# Tuning a minibinder against a bacterial beta-helix

A phenylalanine stands out on the surface of a right-handed parallel beta-helix repeat-containing protein from *Cytobacillus horneckiae*, amid charged and polar side chains. This protein is the target for a 70-residue minibinder. The structures and binding changes described here all come from computation, not measurement.

Target sequence: MKILYNTFEGCTYRAIRVFKFRDVLIEGNTFKDCFGSIYVGASSNDSKAGDTILINNNKFDGATGNVSPISINGVTGALTKNVKVINNTFKNLSHVSGGAIYLNFSTSIFVSYNHFFDISRALWVQNSENVTFESNKTDVTSLELVYAHFTKNFNCIGNTVKEAKKIGINLD

Starting binder: MEKKILEIKDAEELPDGSYLIRIVFDKKDNFVPLYAKSKPKPGSKVKATIKLLGKNIKGEPIYFFTAEEV

Co-folded model of the target and the binder:
Amino acid sequence: MKILYNTFEGCTYRAIRVFKFRDVLIEGNTFKDCFGSIYVGASSNDSKAGDTILINNNKFDGATGNVSPISINGVTGALTKNVKVINNTFKNLSHVSGGAIYLNFSTSIFVSYNHFFDISRALWVQNSENVTFESNKTDVTSLELVYAHFTKNFNCIGNTVKEAKKIGINLD
Amino acid sequence: MEKKILEIKDAEELPDGSYLIRIVFDKKDNFVPLYAKSKPKPGSKVKATIKLLGKNIKGEPIYFFTAEEV
Repeated sequence: MKILYNTFEGCTYRAIRVFKFRDVLIEGNTFKDCFGSIYVGASSNDSKAGDTILINNNKFDGATGNVSPISINGVTGALTKNVKVINNTFKNLSHVSGGAIYLNFSTSIFVSYNHFFDISRALWVQNSENVTFESNKTDVTSLELVYAHFTKNFNCIGNTVKEAKKIGINLD
Repeated sequence: MEKKILEIKDAEELPDGSYLIRIVFDKKDNFVPLYAKSKPKPGSKVKATIKLLGKNIKGEPIYFFTAEEV
């Protein structure tokens, strides 16, 4: 499935919702002042989660809700897996308490080569495993750069932060 | 790694005072931060450094760009 070079402005709900996916490409899109931009979900009814998504070269500017622009969700017993968030630009998200990228019940996740400007936090991850946060550049955060909770094998490598107003990396 | 002079198609200001420029490479729009003294005008040139990161699920190349003033 390909979602390429679209503009989503002022969406009052999720601009893109994807469930039980295989091989999805979301590339080159612009999301401006949406309630929530990309939601990746799993079905608890049949314990099936998504496998393999690339979110590449997208632009996320603001949010109208307290909802992360990228939200990746599995369920107990069915982890969402093989997720790459690469080359994206996030800006004007300092009011979003969940951060730019939210991960829950997920595995084999790469968040790399992203640029963050005026955000609350770059990454909130919980109940997950095998997560790499690498080579991202961040200007200013109003909270921590990374919040990780109940997460195994988390790697945070080669990132740059100009100003974190609280804790840089918070492992709980 | 490859270096090219590319045309800036448009630009918007980023919160840190830098600019997010749009450049075309391999027939696709790419959004790239640029540190510059002032907002670049459409049609001006930028020196881009292009790194191949790998391929997507369709076998198409994934590029990473950095940009500097010419």

Each round mutates the working design, the best binder so far, and is judged against it.

## Round 1: E12Q/D29W/F31T

Binder E12 forms salt bridges with target K59 and K91. The backbone of binder D29 hydrogen-bonds to target Y5 and N57, and binder F31 rests against target G28 and N57.

This variant is predicted to lose much of its affinity. It has no reliable docked position, and the mutations cannot be judged separately.

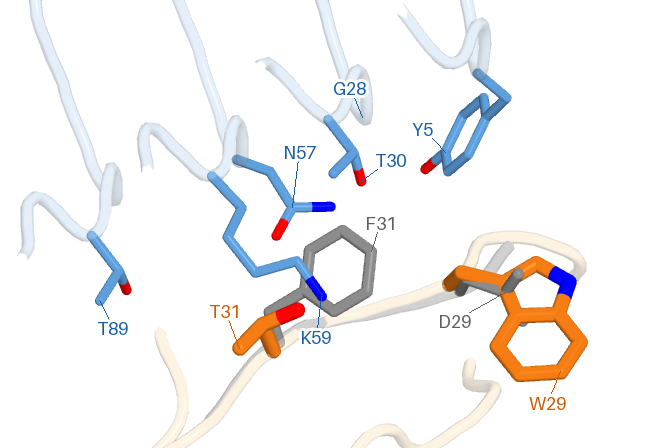
Binder F31T and D29W overlaid on the earlier pose near target Y5, G28 and N57, with old side chains gray, new ones orange and target residues blue. Throughout, dashed lines are the polar contacts of just the one model drawn; only those that persist from model to model count as bonds in the text.

## Round 2: E12Q/L53V/F64T

E12Q removes the charge facing the target's lysines. Binder L53 and F64 both lean on target Y113, and F64 also meets target H115.

The model expects greatly diminished binding and cannot place the variant confidently. Lost charge pairing and smaller side chains around Y113 could both contribute.

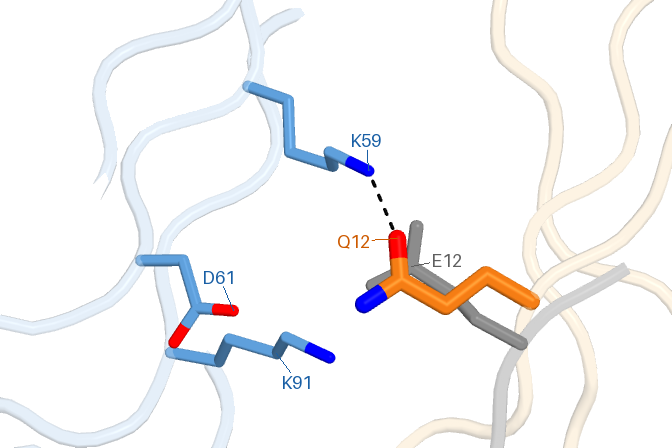
Binder E12Q beside target K59, D61 and K91.

## Round 3: E12R/P33V/E60Y

E12R reverses that same charge. Binder P33 lies against target H115 and F117, the exposed phenylalanine, while binder E60 grazes target K2 and L25.

The combination is likely to be very detrimental to binding. Its placement is uncertain; arginine might repel the lysines, but it is not tested alone.

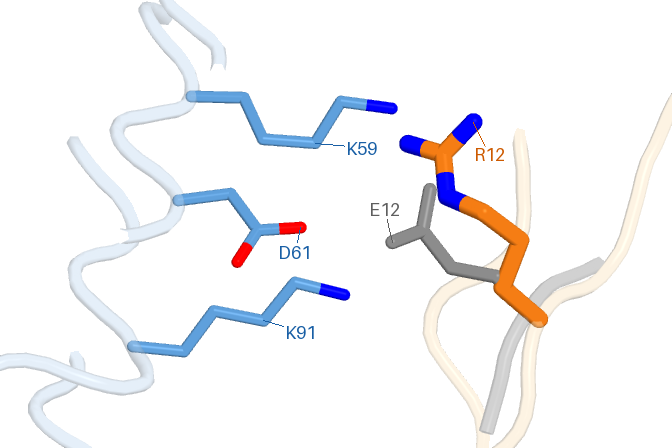
Binder E12R overlaid on the earlier pose near target K59, D61 and K91.

## Round 4: P15I/F31I

Binder P15, on the first strand, contacts target K91, F117 and D118. F31, on the third, covers target G28 and hydrogen-bonds to target N57 through its backbone.

The variant is predicted to lose considerable affinity, and no convincing complex emerges. Isoleucine is hydrophobic, but copies neither proline's backbone constraint nor phenylalanine's flat face.

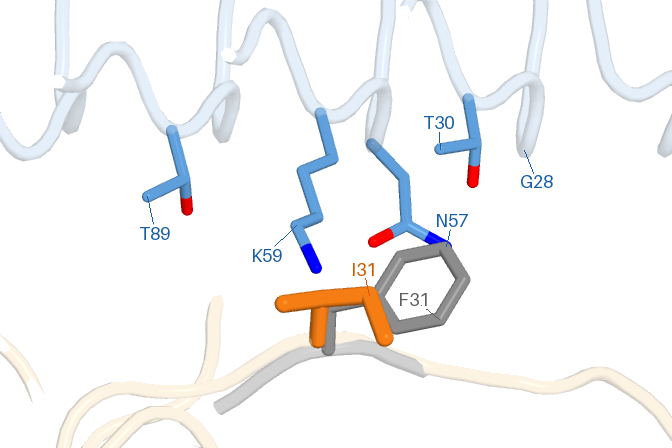
Binder F31I near target G28, N57 and K59.

## Round 5: F31W

Here the only change is a larger ring in place of binder F31, over target G28 and N57.

The model expects diminished binding, with no dependable pose. Glycine lacks a side chain, so G28 may leave a shallow space that fits phenylalanine better than tryptophan.

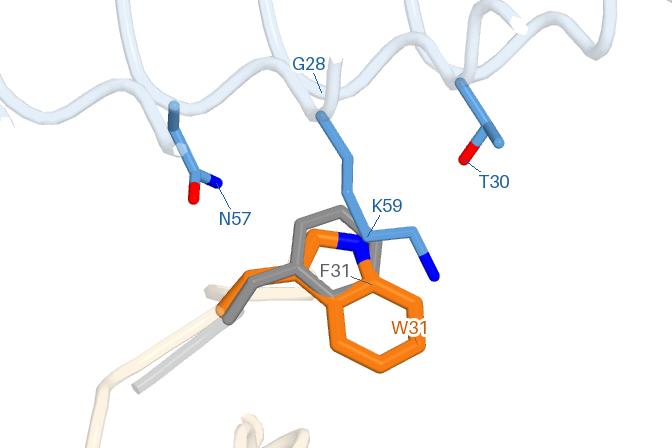
Binder F31W near target G28, N57 and K59.

## Round 6: S18T/F31Y/F64L

Binder S18 only brushes target F117. F31Y adds a hydroxyl to the ring over target G28, and F64L removes the ring beside target Y113 and H115.

This set is likely to be strongly detrimental, and the docking is again unresolved. That fits a tight preference at position 31, although the other mutations may be responsible.

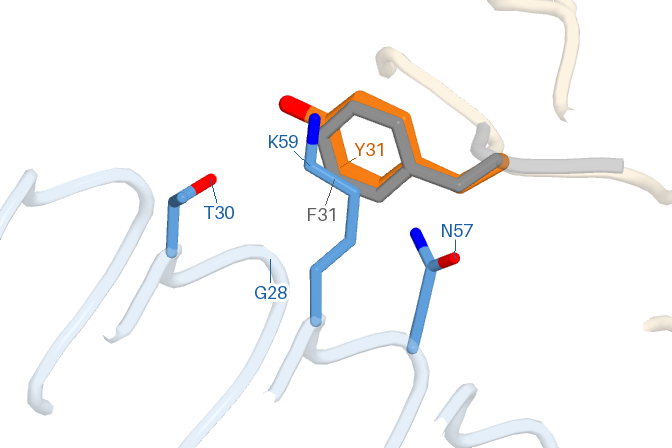
Binder F31Y near target G28, N57 and K59.

## Round 7: K58R

Binder K58 sits in a loop against target K2, a residue of the same charge.

The K58R variant is predicted to gain affinity and becomes the working design. R58 stays beside K2 but adds a salt bridge to target D23. Arginine's longer reach and broad charged tip probably make that pairing possible.

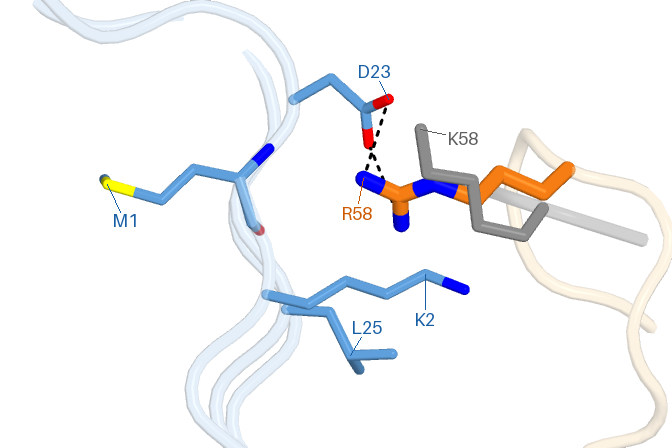
Binder K58R near target K2, D23 and L25.

## Round 8: N30Y/A48V/F64H

Binder N30 grazes target N57, and binder A48 has no lasting target contact. F64, on the fifth strand, lies against target N87, Y113 and H115.

The model expects greatly improved binding, and all three mutations are carried forward. H64 keeps the Y113 contact and hydrogen-bonds to N87, while Y30 and V48 remain peripheral. A ring with polar nitrogens plausibly suits this partly polar patch, but the gain belongs to the set.

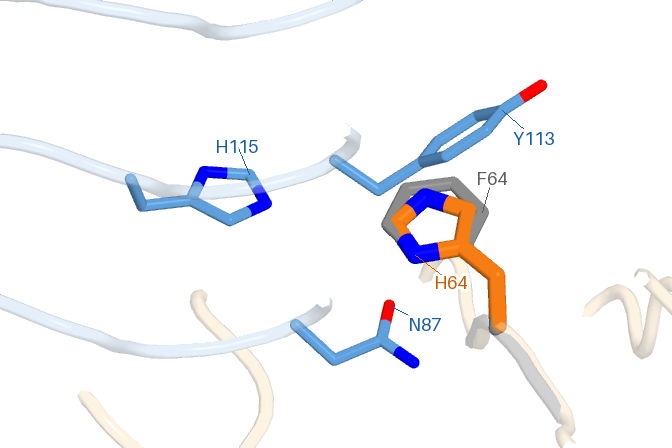
Binder F64H among target N87, Y113 and H115.

## Round 9: E12M

Methionine replaces the binder glutamate that bridges target K59 and K91 and lies near target D61.

E12M is likely to be highly detrimental, leaving no trustworthy pose. As a lone mutation, it suggests that pairing with the lysines outweighs any repulsion from D61, consistent with the glutamine and arginine variants.

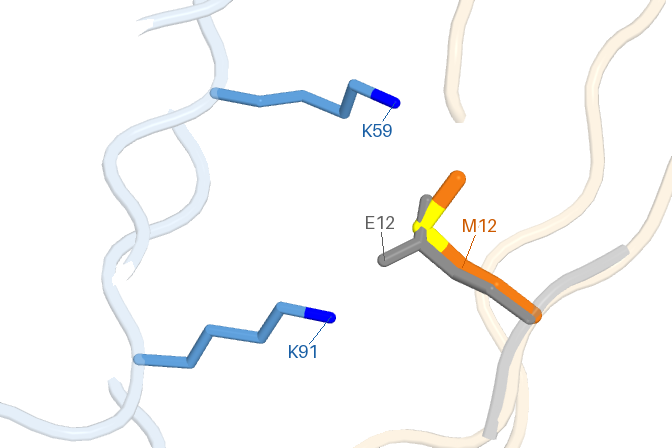
Binder E12M overlaid on the earlier pose near target K59 and K91.

## Round 10: D16H/F31K

Binder D16, in a loop, touches target F117 and the similarly charged D139. Binder F31 now contacts target K59 as well as G28 and N57.

This variant is predicted to lose substantial affinity and cannot be positioned reliably. A lysine beside K59 could be unfavorable, which leaves the effect of D16H unknown.

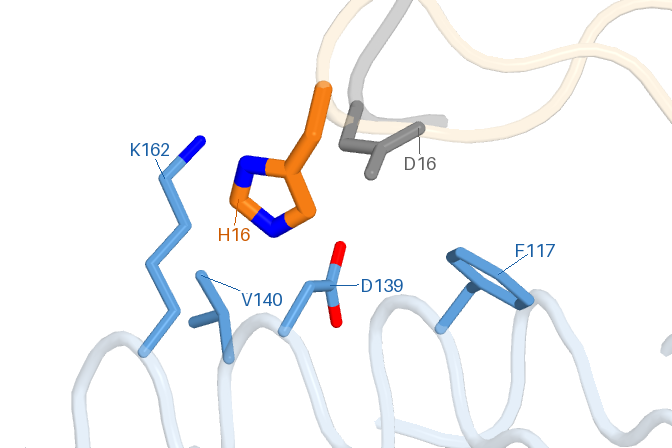
Binder D16H overlaid on the earlier pose near target F117, D139 and K162.

## Round 11: Y35K/T66I

Binder Y35 skims target F117, and binder T66 makes no consistent contact.

The model expects essentially unaltered binding, so the working design stays. Neither new side chain engages the target steadily, which probably explains the indifference.

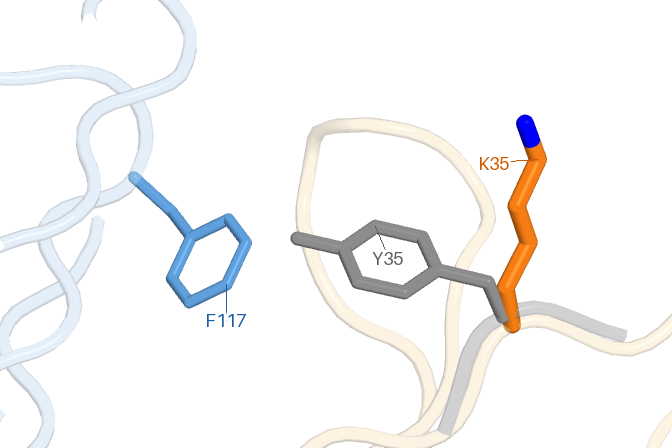
Binder Y35K near target F117.

## Round 12: L20E/F31I

Binder L20, on the second strand, rests on target K59 and T89. F31I again replaces the ring over target G28.

The pair is likely to be very detrimental, and its binding mode is unclear. Glutamate might pair with K59, but it gives up leucine's hydrophobic surface, and F31I could account for the loss anyway.

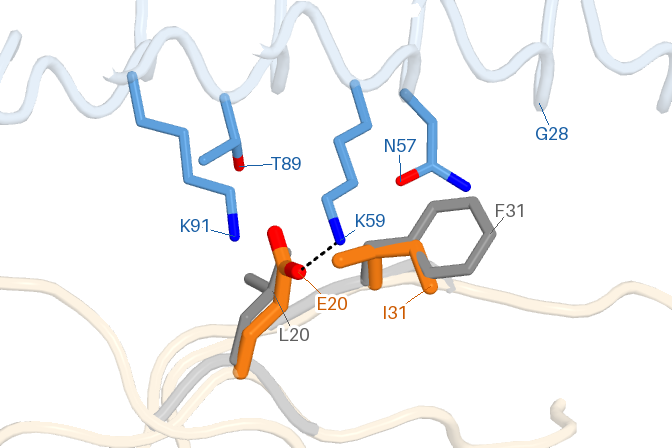
Binder F31I and L20E near target G28, K59 and T89.

## Round 13: E12L/R58Y

Both mutations replace salt-bridging residues: binder E12 pairs with target K59 and K91, and binder R58 with target D23.

The variant is predicted to lose much of its affinity, and it docks differently. L12 meets target F110, while Y58 contacts target K32 and K59 and hydrogen-bonds to target D61. The original charge pairs may help set the binder's orientation.

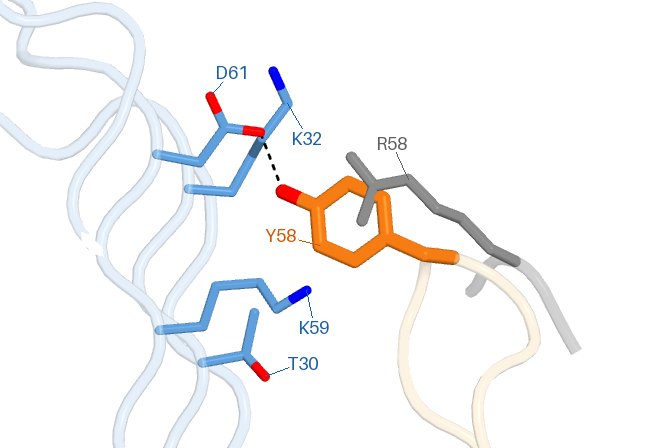
Binder R58Y near target K32, K59 and D61, with the old binder overlaid on the new pose.

## Round 14: D16G/H64L

Binder D16 touches target F117 and D139. Binder H64 hydrogen-bonds to target N87 and leans on Y113.

The model expects sharply diminished binding. G16 loses steady contact, and L64 keeps Y113 but cannot make the N87 bond. Elsewhere some packing shifts, and binder K51 loses a hydrogen bond to Y113. This fits a preference for histidine at 64, though glycine may also loosen the loop.

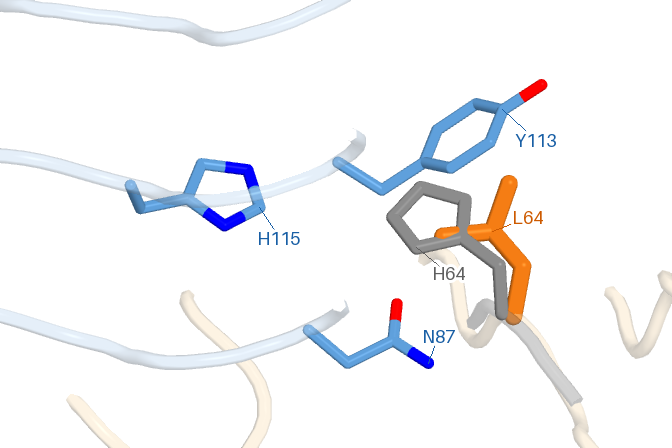
Binder H64L among target N87, Y113 and H115.

## Round 15: D16R/Y35K

D16R reverses the binder charge next to target D139, and Y35K replaces the slight contact with target F117.

The pair is likely to be beneficial for binding, and both mutations join the working design. R16 forms salt bridges with target D118 and D139, while K35 lies near the like-charged target K162. Since Y35K was part of a neutral pair in round 11, turning repulsion into attraction at 16 is the likelier cause, though it is not isolated.

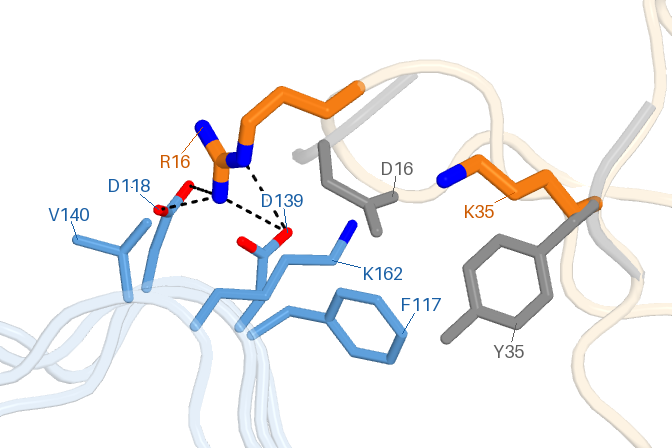
Binder D16R and Y35K near target F117, D118, D139 and K162.

## Round 16: K28R/Y30T/L53I

Binder K28 forms a salt bridge with target E27, binder Y30 grazes target N57, and binder L53 lies on target Y113.

This variant is predicted to lose a great deal of affinity. R28 gives up the salt bridge and only brushes target Y5, while T30 and I53 keep similar contacts. Binder D29 also loses its backbone bond to Y5, and F31 its packing on N57, suggesting a disturbed third strand.

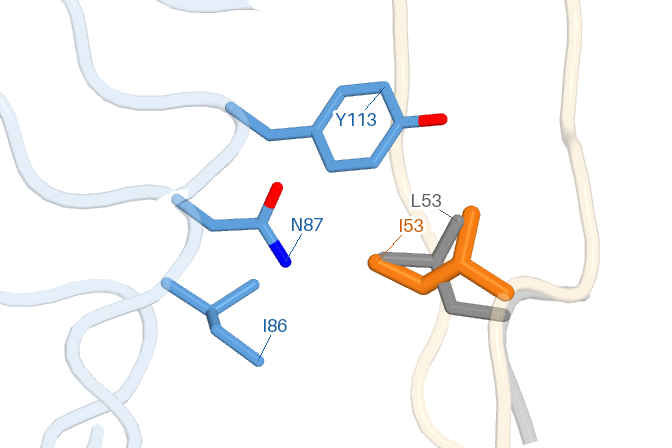
Binder L53I near target I86, N87 and Y113.

## What this target wants

The best design is that of round 15, carrying D16R/N30Y/Y35K/A48V/K58R/F64H. Its interface is modelled confidently, and it is predicted to bind far better than the starting binder.

Final binder: MEKKILEIKDAEELPRGSYLIRIVFDKKDYFVPLKAKSKPKPGSKVKVTIKLLGKNIRGEPIYHFTAEEV

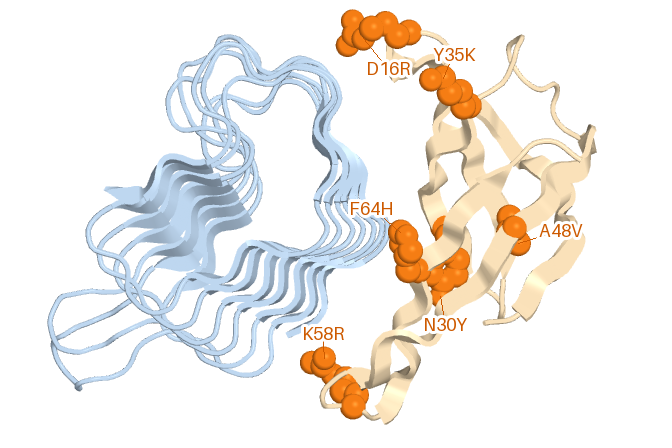
The final complex, with the target pale blue, the binder pale orange and side chains that differ from the start as orange spheres.

The predictions favor charges matched to each patch of the target. That means glutamate at binder position 12 for target K59 and K91, and arginine at 58 for target D23. With less direct evidence, it also means arginine at 16 for target D118 and D139, and lysine at 28 for target E27.

They favor phenylalanine at binder position 31 over target G28, and probably histidine at 64 between target N87 and Y113. Around these, binder L14, P15, L20, P33 and L53 supply packing, and the backbones of binder D29, F31 and Y63 hydrogen-bond to the target. Positions 35 and 66 appear tolerant.

The predictions argue against removing the negative charge at 12 or replacing F31, even with another aromatic residue: every variant that does either is expected to bind less well.